Interviewer: We start with a nanobody against Tim21, a mitochondrial import inner membrane translocase subunit from rosids.

The target sequence is: MFVAGYKIFNKALKRVQDDAQVRMRVGYPITGYGQESRNRAARQRIPNRIWHDEEGVEHVEVNFYIRGPHGAGKVFAEMFNDQADKQWKYTYLIVQIQAPSQAQLILESYLPSYNAAN

The starting nanobody is: QVQLQESGGGLVQAGGSLRLSCAASGGTIERMILAWFRQAPGKAREFAAGISFPGDWTDYEDSVKGRFTISRDNAKNTMYLQMNSLKPEDTAVYYCAAEKLRELEVRFRADDFDYWGKGTQVTVSS

Predicted complex (target, then binder):
Amino acid sequence: MFVAGYKIFNKALKRVQDDAQVRMRVGYPITGYGQESRNRAARQRIPNRIWHDEEGVEHVEVNFYIRGPHGAGKVFAEMFNDQADKQWKYTYLIVQIQAPSQAQLILESYLPSYNAAN
Amino acid sequence: QVQLQESGGGLVQAGGSLRLSCAASGGTIERMILAWFRQAPGKAREFAAGISFPGDWTDYEDSVKGRFTISRDNAKNTMYLQMNSLKPEDTAVYYCAAEKLRELEVRFRADDFDYWGKGTQVTVSS
Repeated sequence: MFVAGYKIFNKALKRVQDDAQVRMRVGYPITGYGQESRNRAARQRIPNRIWHDEEGVEHVEVNFYIRGPHGAGKVFAEMFNDQADKQWKYTYLIVQIQAPSQAQLILESYLPSYNAAN
Repeated sequence: QVQLQESGGGLVQAGGSLRLSCAASGGTIERMILAWFRQAPGKAREFAAGISFPGDWTDYEDSVKGRFTISRDNAKNTMYLQMNSLKPEDTAVYYCAAEKLRELEVRFRADDFDYWGKGTQVTVSS
């Protein structure tokens, strides 16, 4: 996994672990992993995609699973490295709760009209 | 500005099938929450089927589950509703709708949608 992909995975996982709605649905503590395997290192291989847009901004997309004592789900995240402040910001962070009951939670989103005002 | 245009409505006998299309222009629908709503004569507009980014997260109103299938083709910037085993109760104007991602739980509520098509009539004869 590229350094940027691992960094974005850790940011997204921490944000998900800290979210009250996710905790309510799957419990705490929440673990994250990229794939099913009995090998621990293989489970931590996080599917990711890295590209640069037309303006040279780096984007990182990661997908991973989460599990808590009461449930499980899948996380979809994309972040970009904002050229203005060199900070990673979410394009989106979405949690699909698969157990105990299905729900889709949008934890972060980029809304250009709101962000442009800032 | 995203603009939505429905097509594929019409008159069909009970038990028949129709496929509705919702073509988008002026912007991509790839990262949006999409839905079909319907409004029968004398009734409020109600949710029928929804599909959300990032994957094939879908939901259906109970009366259409198993008969209707929502899908999308991001390359064609188009959403579809396959309607099978149609009943007279399915007679309505069908509207496609799109919503930008926001920090919320996805519930497919009409008030949350930003863009709406003009609607297409579906009439199911007995």

How does it sit?

Designer: Mostly against the target's strands. Numbering each chain sequentially, without an antibody scheme, binder CDR3 residues L104 and V106 pair backbone to backbone with target I106 and Q104. In CDR2, F53 and P54 cover target F76, Y92 and I94, while W57 lies against target Q96 and Q102 through Q104. Binder R31 and E105 form salt bridges with target E78 and R25. All structures and binding effects here come from computation rather than measurement.

Interviewer: Is E103Y, in CDR3, likely to make the binder stickier?

Designer: No, likely less sticky. The glutamate rests against target L107 and E108. Tyrosine removes a charge mismatch with E108 but loses both contacts and only grazes target I106, although binder R31 gains contact with target T91. The ring may fit poorly.

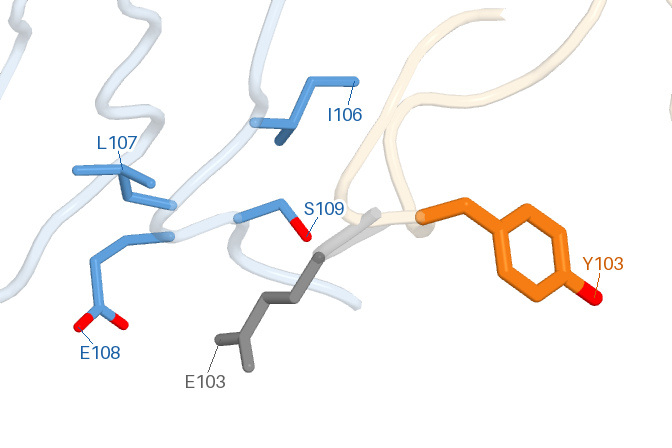
E103Y is shown with the old side chain gray, the new one orange, and target I106, L107, E108 and S109 blue. Dashes in these pictures mark polar contacts in a single prediction; some don't hold up in repeat predictions, and the text doesn't count them.

Interviewer: Is E103V likely to reinforce the interaction?

Designer: Yes, likely reinforced. Valine keeps the packing against target L107 and E108, presumably while relieving repulsion between the two glutamates. This candidate becomes the parent sequence.

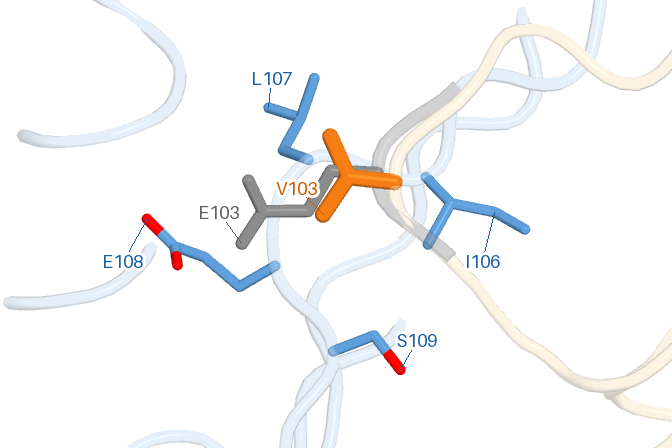
E103V is shown beside target I106, L107, E108 and S109.

Interviewer: With S52Q/W57T in CDR2, would you expect a stronger or weaker binder?

Designer: Much weaker, by prediction. Binder S52 hydrogen-bonds to target Q104, which W57 also covers, but the candidate cannot be placed reliably. Lengthening the serine or losing the broad ring could each be responsible.

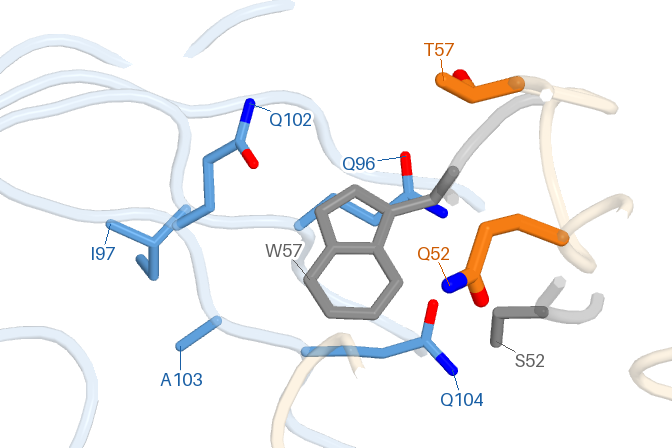
S52Q/W57T is shown with target Q96, I97, Q102, A103 and Q104.

Interviewer: Does F53L bring stronger binding than the parent sequence?

Designer: No, predicted binding weakens. Leucine keeps the backbone hydrogen bond to target Q104 but loses the packing on Y92 and I94, suggesting that this patch suits an aromatic ring. Binder R31 picks up target T91, without making up the difference.

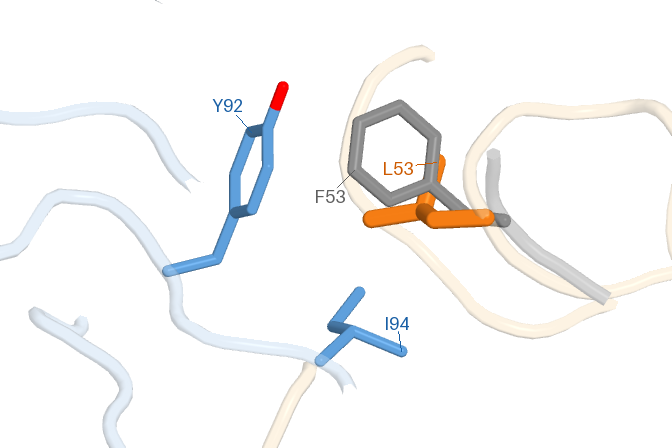
F53L is shown beside target Y92 and I94.

Interviewer: Is V103I likely to make it stickier?

Designer: No, likely about unchanged. Isoleucine touches the same target residues, L107 and E108, so its extra carbon seems to add little. Valine stays.

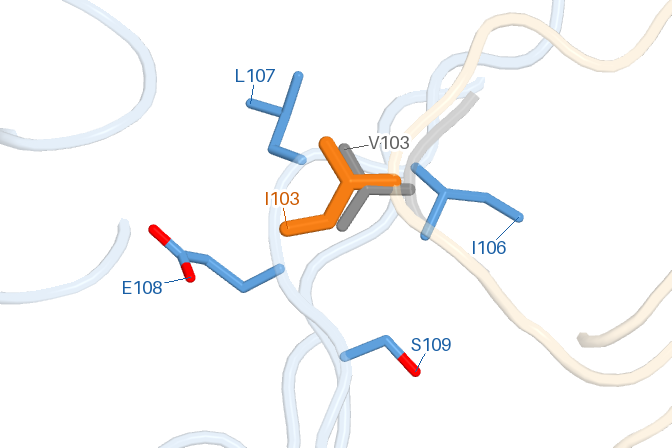
V103I is shown with target I106 through S109.

Interviewer: Is the interaction likely to be reinforced by F53T?

Designer: No, likely undermined. Threonine only brushes target I94, giving up the ring's packing and the backbone bond to target Q104. Binder P54 gains contact with target Y92, but apparently cannot stand in for phenylalanine.

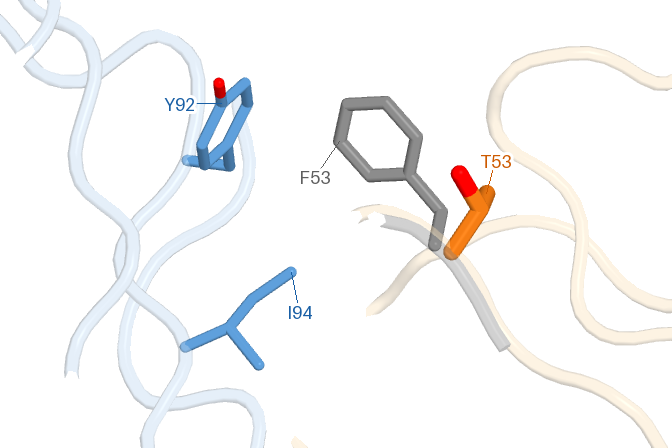
F53T is shown beside target Y92 and I94.

Interviewer: Would you call W57Y/K100R a stronger or weaker binder?

Designer: Stronger, as modelled. Tyrosine preserves the tryptophan's contacts. In CDR3, where lysine has no steady partner, arginine packs against and hydrogen-bonds to Y114 on a target helix. Binder D56 also gains a hydrogen bond to target Q96. Neither mutation can be credited alone, and both carry forward.

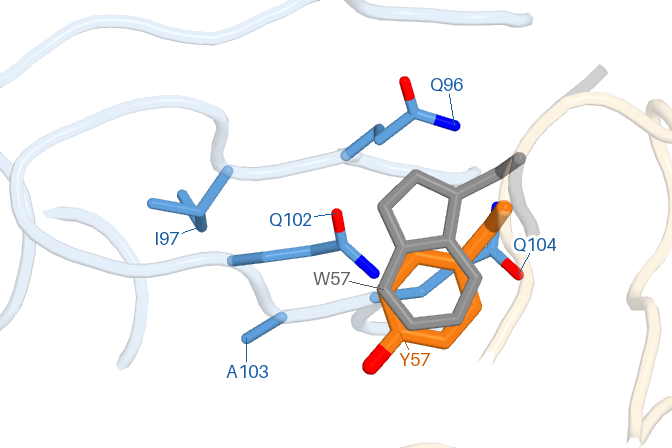
W57Y is shown with target Q96, I97, Q102, A103 and Q104.

Interviewer: Does R100L/L101F bring stronger binding than this parent sequence?

Designer: No, computed binding weakens sharply. In the parent sequence, R100 engages target Y114, while L101 lies against target I94 and I106 and bonds through its backbone to target S109. The candidate has no dependable pose, so a lost hydrogen bond or crowding by phenylalanine are only guesses.

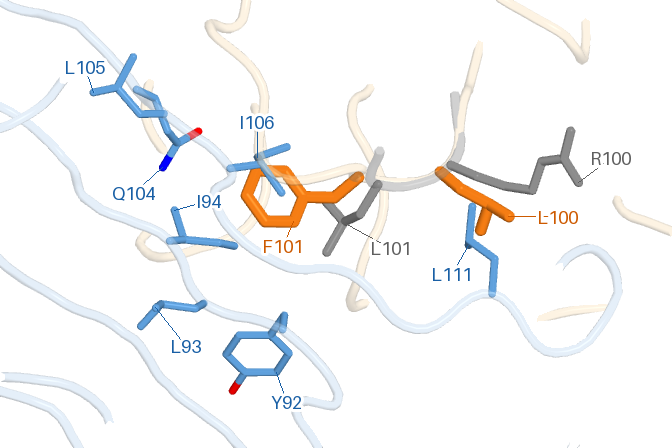
R100L/L101F is laid onto the parent sequence's pose, near target Y92, I94, I106 and L111.

Interviewer: Is V106R likely to make the binder stickier?

Designer: No, likely far less sticky. Valine pairs with the backbone of target Q104 and nestles against Q104 and I106. With arginine, the binding arrangement becomes uncertain. A long, charged side chain may suit this spot less than a compact strand former.

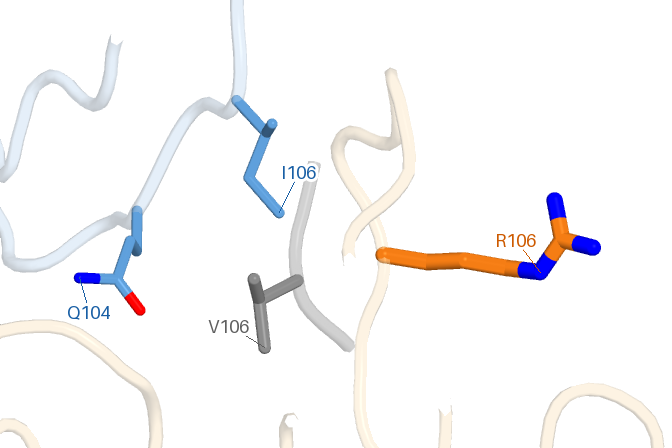
V106R is laid onto the parent sequence's pose, beside target Q104 and I106.

Interviewer: Is R102L, also in CDR3, likely to reinforce the interaction?

Designer: No, likely severely undermined. The arginine only skims target I106, S109, L111 and Y114, yet leucine leaves no trustworthy placement. Those light contacts don't explain so large a loss.

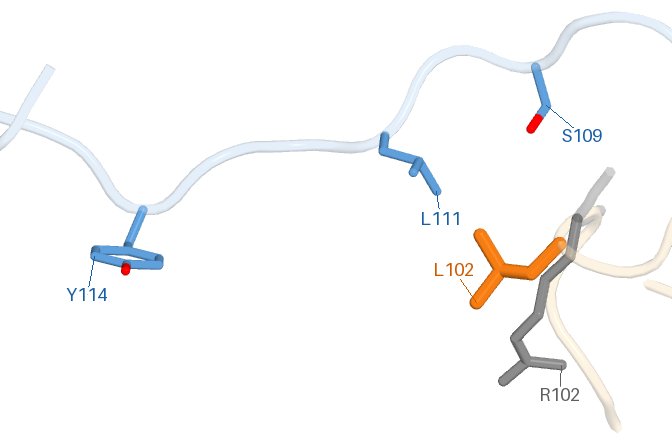
R102L is shown with target S109, L111 and Y114.

Interviewer: Would V106Y give a stronger or weaker binder?

Designer: A much weaker one is expected. Valine's fit against target Q104 and I106 gives way to an unsettled pose. Since uncharged tyrosine fares poorly as arginine does, size or shape may be the shared problem.

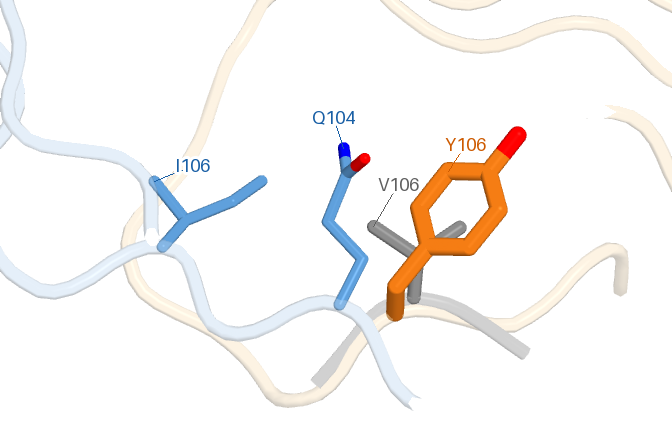
V106Y is shown beside target Q104 and I106.

Interviewer: Does L101E strengthen binding?

Designer: No, predicted binding falls steeply, and no clear pose emerges. Replacing leucine would put a charge against hydrophobic target I94 and I106, where shedding water is probably costly.

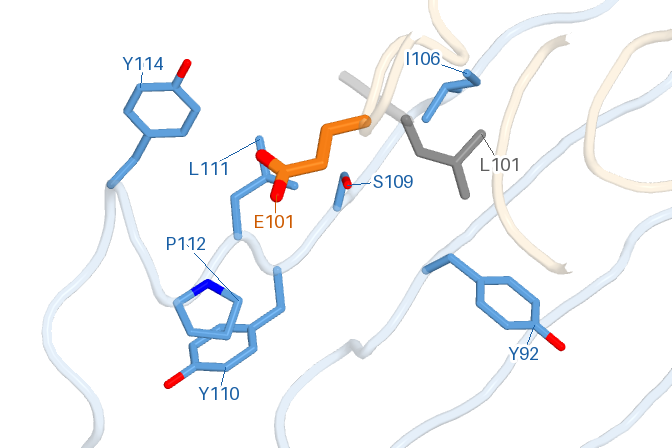
L101E is laid onto the parent sequence's pose, near target Y92, I106, S109 and L111.

Interviewer: Is L104G likely to make it stickier?

Designer: Yes, likely stickier, and it joins the parent sequence. The backbone bond to target I106 persists, while binder L101 loses contact with target I94. The contacts don't account for the gain, though glycine might let the loop bend with less strain.

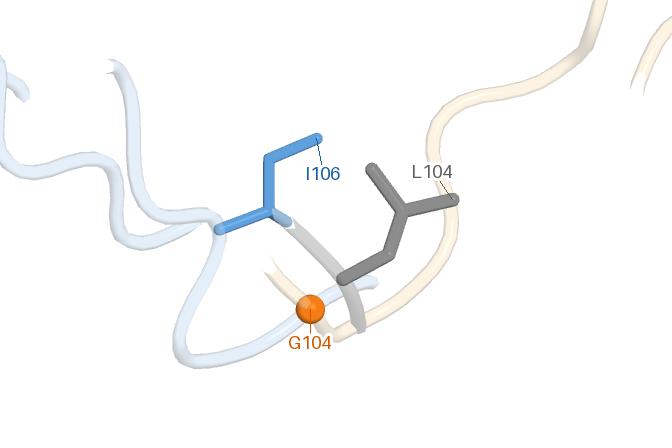
L104G is shown beside target I106.

Interviewer: Is the interaction likely to be reinforced by G104I?

Designer: No, likely undermined. The bond to target I106 remains, and binder L101 even regains target I94. As with leucine, backbone freedom may matter more here than a hydrophobic side chain.

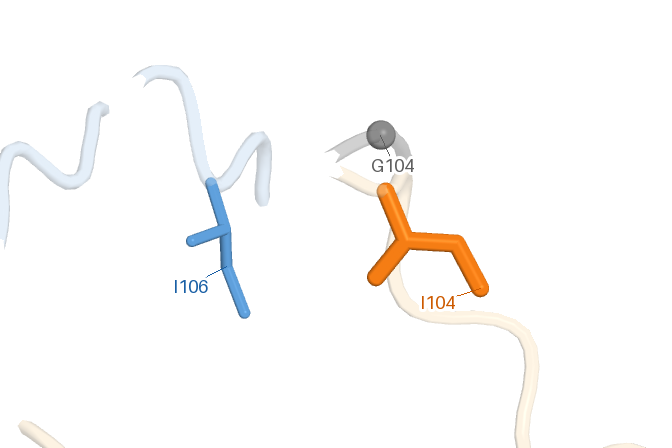
G104I is shown beside target I106.

Interviewer: Would you call Y57N/G104E stronger or weaker?

Designer: Far weaker, by prediction. Asparagine trades the tyrosine's broad packing for glancing contact with target Q96 and Q104, while glutamate keeps the backbone bond to target I106. Losing the ring, the glycine or both could explain it.

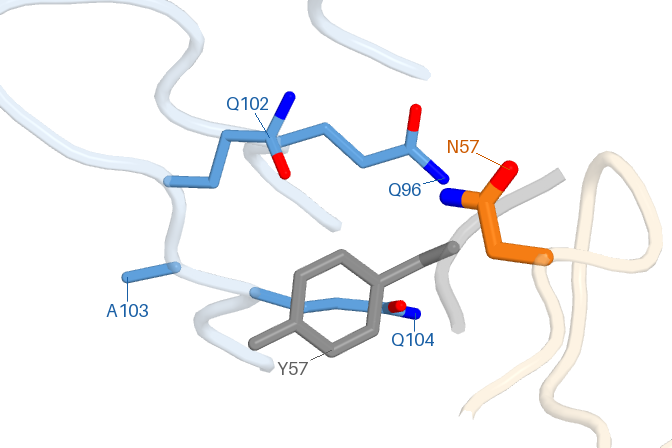
Y57N is shown with target Q96, Q102, A103 and Q104.

Interviewer: Which design comes out best overall?

Designer: W57Y/K100R/E103V/L104G, which has a confidently modelled interface and is predicted to bind far better than the start.

Its sequence is: QVQLQESGGGLVQAGGSLRLSCAASGGTIERMILAWFRQAPGKAREFAAGISFPGDYTDYEDSVKGRFTISRDNAKNTMYLQMNSLKPEDTAVYYCAAERLRVGEVRFRADDFDYWGKGTQVTVSS

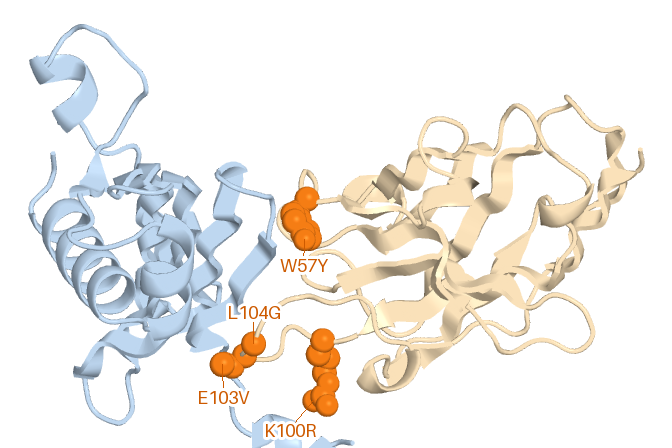
The whole final complex shows the target pale blue, the binder pale orange, and the side chains that differ from the start as orange spheres.

Interviewer: What does this target want from a binder?

Designer: The predictions favor CDR3 backbone pairing with target Q104 and I106, using compact valine at binder position 106 and glycine at 104. They favor valine or isoleucine at binder 103 beside target L107 and E108, and leucine at 101 against target I106. In CDR2, they favor aromatic rings: F53 on target Y92 and I94, and Y57 across target Q96 and Q102 through Q104. That tyrosine's benefit appears only jointly with binder R100, which rests on target Y114. The best design also retains binder S52, P54 and the R31 and E105 salt bridges, none tested alone.

On the binder, the predictions argue against bulk at 106, glutamate at 101, glutamate or tyrosine at 103, giving up the CDR2 rings at 53 and 57, and assuming that R102 is dispensable because its contacts are light.